An aspartate on a helix, neighbored by isoleucine, phenylalanine and valine, marks this site on a four helix bundle protein from the Bacteroidota/Chlorobiota group. The binder is a nanobody, numbered sequentially along its chain. All structures and binding effects here are computed, not observed.

Target sequence: MKKDLAIRLFDFAVSAINLIRKFPKSPEYQVISYQLCKSATSSGANYEEAQAGSSKQDFIYKTEISLREMKESNYWLRIIREIKEESLQERERLNELIGESEELSKILAAIIVRSKENVEASR

Starting nanobody: DVQLVESGGGLVQAGGSLRLSCAASGFTFSYYTMYWGRQAPGKGREWVSGISLGGGRTAYASSVKGRFTISRDNAKNTLYLQMNNLKPEDTALYYCVKGTYEASGGTDEVEEYDYWGQGTQVTVSS

Predicted structure:
């Protein structure tokens, strides 16, 4: 049985926010904190909206937004990994979230591909 | 070392209730999605329920929706499953499951990478 993707996306956003709360308050971290918070929460929100949509095309469109936002989240997390010194526990958590963003990106991409194939087959 | 210790199983008559508990240690409990799984005699493992980090979002298998309630207490590092209106079909070994973030190669089948406890037996008699 598959895990609920909506829970994974929700928990990724919450995890990103909890990580952001530990960031320094310097200007570069304030920019990254804003961008990461925005992209991580938007990824989950767009997938939530995709499931409520009434058409396959709307589902694909919103899921594509979710994927782009997850890739953006991955980018910001990788920047943080390059510039932040943290404890072993905090570094392990950062690596876990980077890994999760990569897995969620793969899952979202696979869903989009399958959904596009189904639309073409029905034509 | 990750440890998941389930308790609260037992023998109950159909229509009855049980509350399962899972004591977690060896990891930061509030960092992980938690699940209940089960394995009925002669069958494979099946997902029963899942709960988000803070407990605000839950999901259930269709066979238990409306009868089972998952919850967590992050202050006590404990996961719960309230099982009501039990049926003989619910007879199974019930497992506490910790989600992981290990790579799965882009598949949404991640159960093989999760940590599973030893289980607590639930037996529902007719």
């Amino acid at each position: 049985m598959k895990k609920d993707l909506a829970i994974r996306l929700f928990d990724f956003a919450v995890s990103a926010i909890n990580l952001i709360r530990k960031f320094p308050k310097s200007p570069e971290y304030q920019v990254i904190s804003y961008q990461l918070c925005k992209s991580a929460t938007s990824s989950g929100a767009n997938y939530e909206e995709a499931q409520a949509g009434s058409s396959k095309q709307d589902f694909i469109y919103k899921t594509e937004i979710s994927l782009r936002e997850m890739k953006e989240s991955n980018y910001w997390l990788r920047i943080i990994r390059e510039i932040k010194e943290e404890s072993l526990q905090e570094r392990e958590r950062l690596n876990e979230l980077i890994g999760e963003s990569e897995e969620l990106s793969k899952i979202l991409a696979a869903i989009i591909v399958r959904s596009k194939e189904n639309v073409e087959a029905s034509r | 070392d990750v440890q998941l210790v389930e308790s609260g199983g037992g023998l109950v008559q159909a229509g009855g209730s049980l509350r399962l508990s899972c004591a977690a240690s060896g990891f930061t409990f509030s960092y992980y999605t938690m699940y209940w799984g089960r394995q009925a005699p002669g069958k494979g493992r099946e997902w029963v329920s899942g709960i988000s980090l803070g407990g605000g979002r839950t999901a259930y298998a269709s066979s238990v929706k409306g009868r089972f309630t998952i919850s967590r207490d992050n202050a006590k590092n404990t996961l719960y499953l309230q099982m009501n209106n039990l049926k003989p079909e619910d007879t199974a070994l019930y497992y506490c499951v910790k989600g992981t973030y290990e790579a799965s190669g882009g598949t949404d089948e991640v159960e093989e990478y999760d940590y599973w406890g030893q289980g607590t037996q639930v037996t529902v008699s007719s």

The nanobody's CDR2 loop lies over target Ala6, Ile7, Phe10 and Val14, while CDR1 and CDR2 both hydrogen-bond to target Asp11. The starting design is the first running best.

Leu53 in CDR2 packs against target Asp11 and Val14, and its backbone hydrogen-bonds to Asp11. What does lysine in place of Leu53 do to affinity?

Result: Predicted affinity decreases, and no reliable pose emerges. Despite the acid nearby, a compact, branched side chain may fit better than a long, charged one.

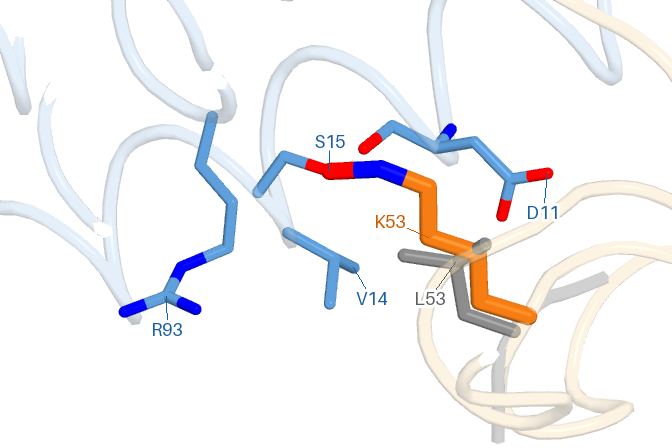
Lysine in place of Leu53 near target Asp11 and Val14, with the old side chain gray, the new one orange and target residues blue. In every panel, a dashed line is a polar contact in that particular model; the description keeps to bonds found in a majority of the models.

Thr107 in CDR3 only grazes target Ile107. How does valine in place of Thr107 stack up against the running best?

Result: Behind it on predicted binding, with an uncertain pose. Valine swaps a hydroxyl for a methyl group, but so faint a contact does not explain the loss.

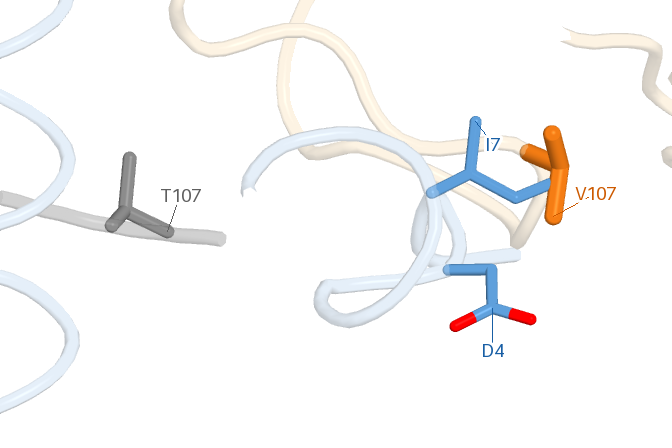
Valine in place of Thr107, laid onto the earlier pose near target Asp4 and Ile7.

In CDR2, Gly50 brushes target Ile7, while Arg57 packs against target Ala6, Ile7 and Phe10 and forms a salt bridge with Glu48. Would serine in place of Gly50, with tyrosine in place of Arg57, hold the target more firmly?

Result: Yes, by prediction, and this becomes the running best. Ser50 still only brushes Ile7; Tyr57 keeps the packing without the salt bridge. A ring plausibly suits this hydrophobic patch, though neither replacement can be credited alone.

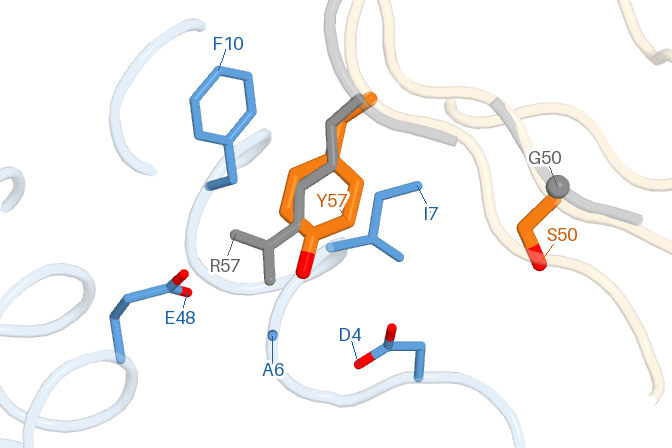
Tyrosine in place of Arg57 and serine in place of Gly50, near target Ala6, Ile7, Phe10 and Glu48.

Gly99 in CDR3 makes no lasting contact with the target. How does arginine in place of Gly99 affect affinity?

Result: Predicted affinity increases greatly, and Arg99 is carried forward. It packs against target Arg8 despite their like charges, and the pose shifts. Tyr57 gains a hydrogen bond to target Glu48, Tyr101 gains one to target Glu100, and Asp108 meets target Arg81, while Tyr35 and Val110 leave target Lys3. The benefit may come from this wider resettling.

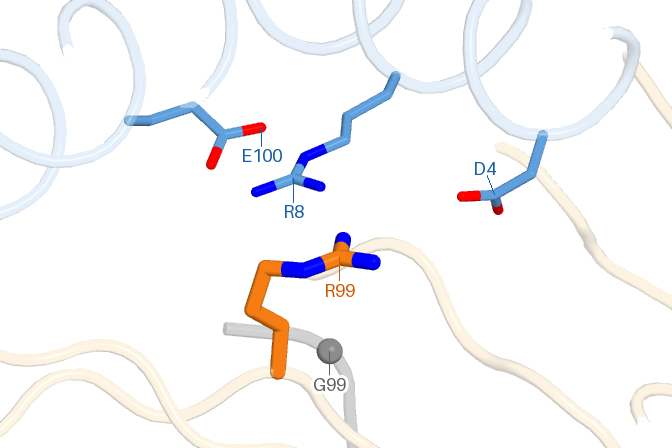
Arginine in place of Gly99 near target Asp4, Arg8 and Glu100.

Leu53 still touches target Asp11 and Val14; Tyr101 in CDR3 lies against target Glu96 and Glu100, hydrogen-bonding to the latter. How does lysine in place of both Leu53 and Tyr101 compare with the running best?

Result: Far behind it in the prediction, with no dependable pose. Lost packing may outweigh any attraction to the acids, but this variant cannot apportion the loss.

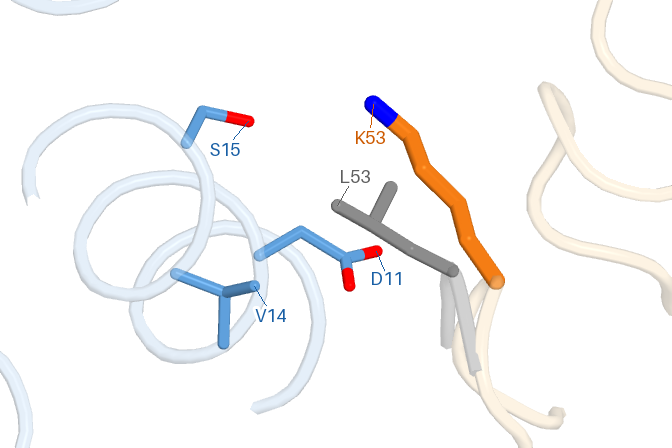
Lysine in place of Leu53 near target Asp11, Val14 and Ser15.

Tyr57 covers target Ala6, Ile7 and Phe10 and hydrogen-bonds to Glu48; Arg99 leans on target Arg8. Would phenylalanine in place of Tyr57, with valine in place of Arg99, tighten the hold?

Result: No, the modelled hold is far weaker and the pose unresolved. Phenylalanine lacks the hydroxyl for Glu48 and valine lacks arginine's reach; either could matter.

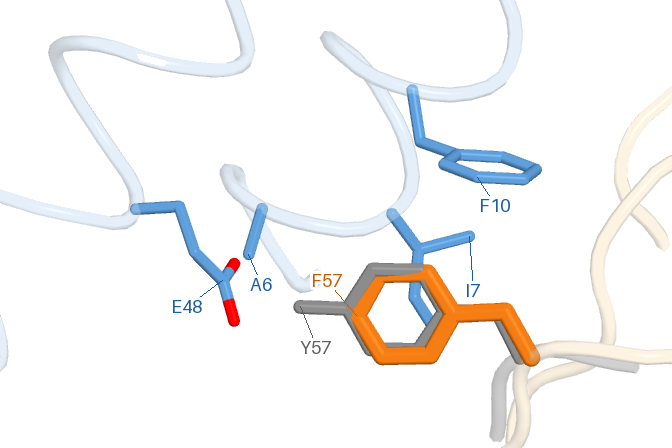
Phenylalanine in place of Tyr57 near target Ala6, Ile7, Phe10 and Glu48.

With Arg99 present, what is the effect of lysine in place of Leu53 alone, at its contact with target Asp11 and Val14?

Result: Computed affinity falls sharply, without a trustworthy pose. This replacement is costly by itself, perhaps because lysine fits less snugly.

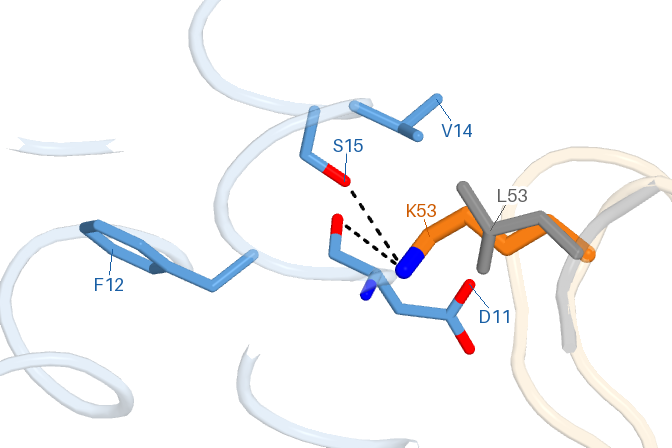
Lysine in place of Leu53 near target Asp11, Phe12, Val14 and Ser15.

Tyr31 in CDR1 now packs against target Glu90 and Arg93, hydrogen-bonding to Glu90 and, through its backbone, to Arg93. Where does aspartate in place of Tyr31 stand against the running best?

Result: Ahead of it on predicted binding, so Asp31 stays. Only the backbone bond to Arg93 remains. A negative charge may suit that arginine's surroundings, but no salt bridge appears, and the contacts do not explain the gain.

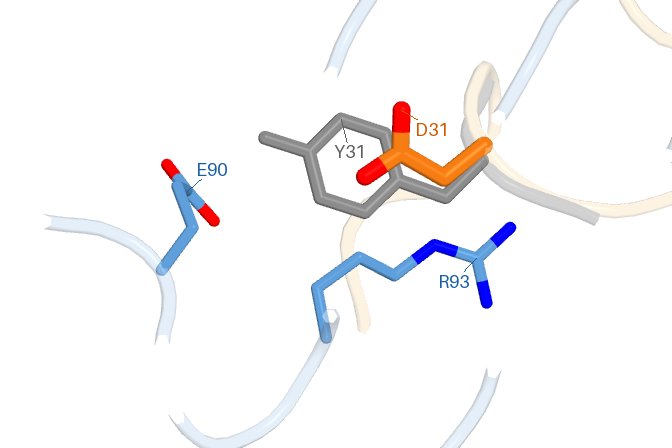
Aspartate in place of Tyr31 near target Glu90 and Arg93.

Thr33 in CDR1 hydrogen-bonds to target Asp11. Would isoleucine in place of Thr33 give a firmer grip?

Result: No, the predicted grip is much looser, and no convincing pose is found. Isoleucine is bulkier and has no hydroxyl, probably depriving Asp11 of a well-placed partner.

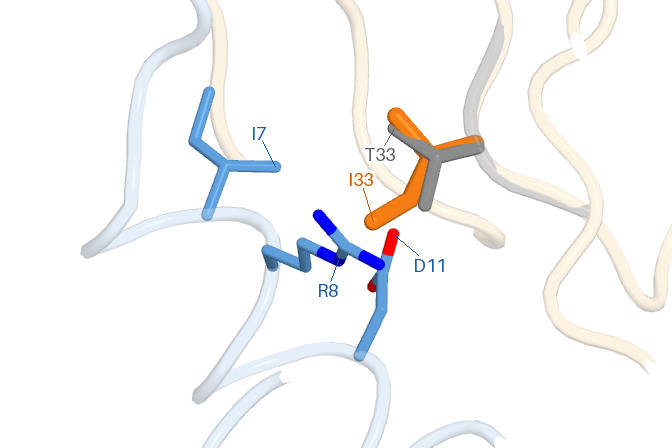
Isoleucine in place of Thr33, laid onto the earlier pose near target Ile7, Arg8 and Asp11.

Thr107 now has no regular contact with the target. What does valine in place of Thr107 do to affinity here?

Result: Modelled affinity decreases. Valine makes no lasting contact either, so any cause may lie in the loop's shape or exposure to water.

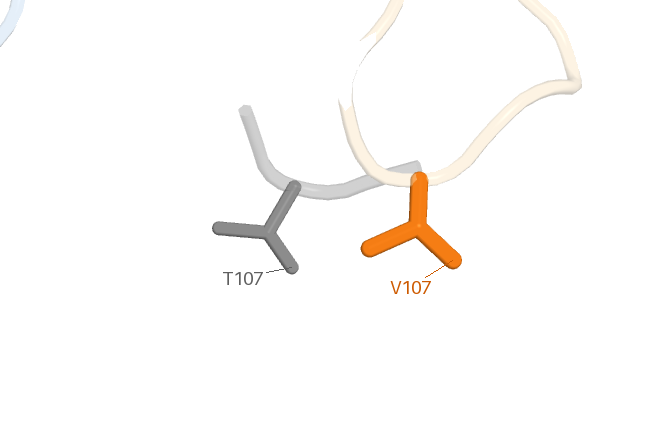
Valine in place of Thr107, with the old binder laid onto the new pose and no target residue close enough to draw.

Leu53 now touches only target Asp11, while Tyr101 still meets target Glu96 and Glu100. With Asp31 present, how does lysine in place of both Leu53 and Tyr101 stack up?

Result: Far behind the running best, as computed. Lys53 keeps the Asp11 contacts, and Lys101 forms a salt bridge with Glu100 but sits near the like-charged target Arg8. The pose shifts: Thr33 and Ser52 gain target Ile7, and Tyr35 bonds to target Asp4. However, Asp31 and Tyr32 lose their bonds to target Arg93 and Glu96, and Arg99 its packing on Arg8, apparently a poor trade.

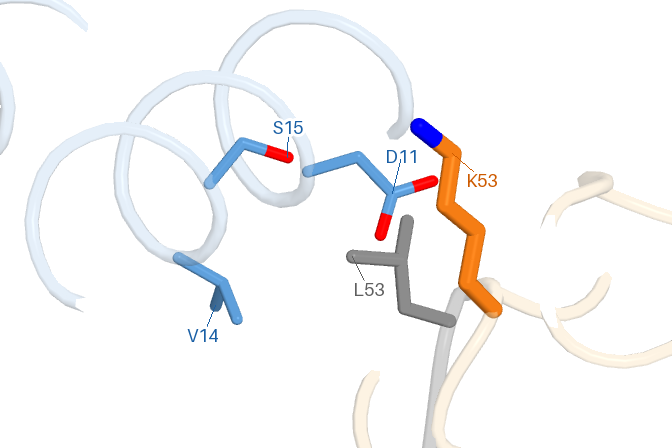
Lysine in place of Leu53 near target Asp11, Val14 and Ser15.

Thr33 hydrogen-bonds to target Asp11, and Tyr101 to target Glu100. Would asparagine in place of both Thr33 and Tyr101 hold more firmly?

Result: No, far less firmly by prediction, and the pose is uncertain. Asparagine can donate hydrogen bonds, but may lack threonine's geometry or tyrosine's reach; the two effects are not separable here.

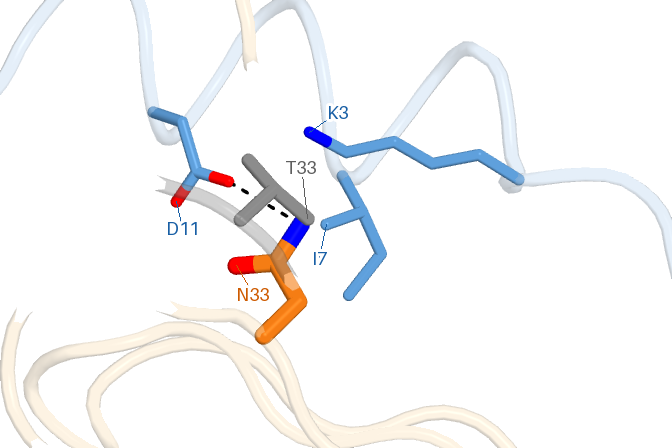
Asparagine in place of Thr33 near target Lys3, Ile7 and Asp11.

Tyr101 rests on target Glu96 and Glu100, bonding to the latter. How does lysine in place of Tyr101 alone affect affinity?

Result: Predicted affinity drops steeply. Lys101 packs against target Gly99, Glu100 and Glu103, but loses the hydrogen bond and lies near target Arg8. Binder Thr100 and Val110 gain packing, while Arg99 and Asp108 lose theirs on target Arg8 and Arg81. Tyrosine's neutral ring and hydroxyl seem better suited to these mixed charges.

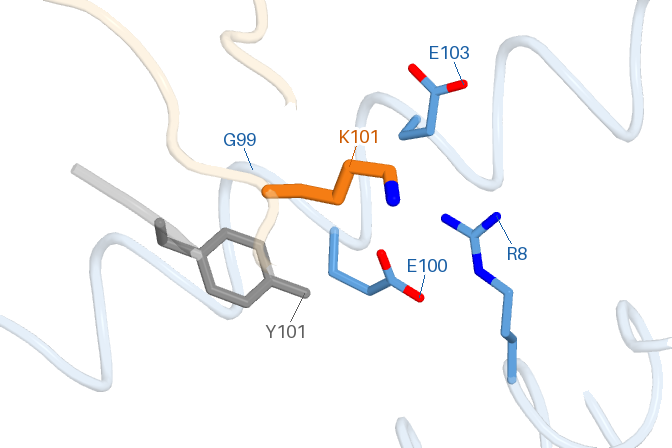
Lysine in place of Tyr101 near target Arg8, Gly99, Glu100 and Glu103, with the old binder laid onto the new pose.

Tyr57 covers the hydrophobic patch and bonds to target Glu48; Glu112 in CDR3 forms a salt bridge with target Arg8 and lies near target Glu103. How does phenylalanine in place of Tyr57, with lysine in place of Glu112, compare with the running best?

Result: Far behind it on expected binding, with no reliable pose. Losing the hydroxyl, setting a positive charge beside Arg8, or both could be responsible.

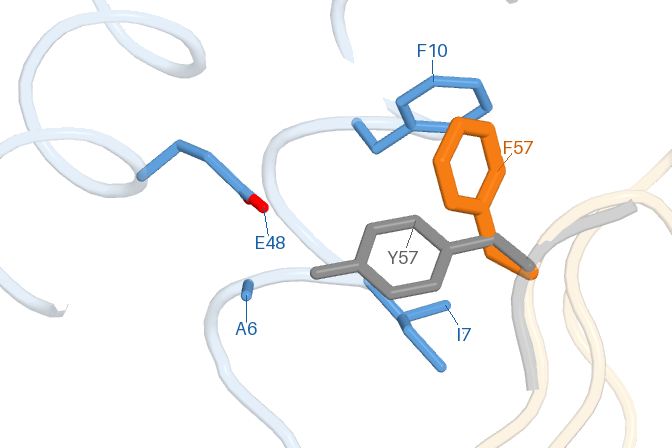
Phenylalanine in place of Tyr57, laid onto the earlier pose near target Ala6, Ile7, Phe10 and Glu48.

Leu53 packs against target Asp11 and bonds to it through the backbone. With Asp31 present, would lysine in place of Leu53 alone strengthen the hold?

Result: No, the predicted hold is far weaker and the pose unsettled. Again, leucine's shape seems to matter more than an opposite charge.

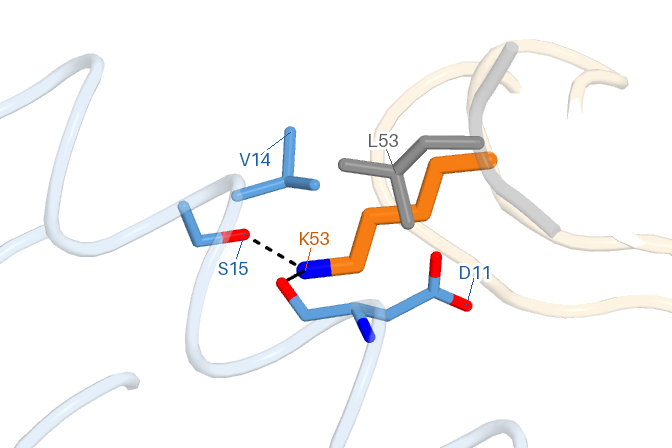
Lysine in place of Leu53 near target Asp11, Val14 and Ser15.

The best design overall carries Asp31, Ser50, Tyr57 and Arg99. It is predicted to bind far better than the start, with moderate confidence in its interface.

Final nanobody: DVQLVESGGGLVQAGGSLRLSCAASGFTFSDYTMYWGRQAPGKGREWVSSISLGGGYTAYASSVKGRFTISRDNAKNTLYLQMNNLKPEDTALYYCVKRTYEASGGTDEVEEYDYWGQGTQVTVSS

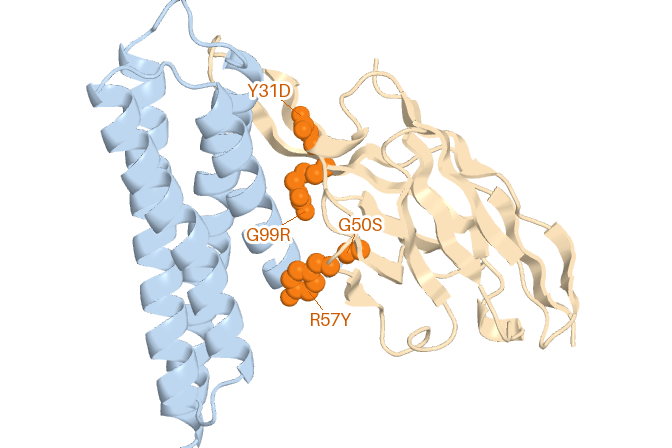
The final complex, with the target pale blue, the binder pale orange and side chains that differ from the start as orange spheres.

For this target, the predictions favor a small hydroxyl side chain at binder position 33 and leucine at 53, both meeting target Asp11. They favor tyrosine at 101 against target Glu96 and Glu100, and arginine at 99 along target Arg8, which binder Glu112 pairs with. Tyrosine at 57 covers target Ala6, Ile7 and Phe10 and reaches Glu48, although neither it nor Ser50 is tested alone. At 31, aspartate is preferred to tyrosine beside target Arg93.

The predictions argue against lysine at 53 or 101, isoleucine at 33 and valine at 107. Phenylalanine at 57, valine at 99, lysine at 112 and asparagine at 33 or 101 fare badly only as tested in pairs. Overall, the modelled site favors close packing and well-placed hydrogen bonds over positive charges simply set beside its acids.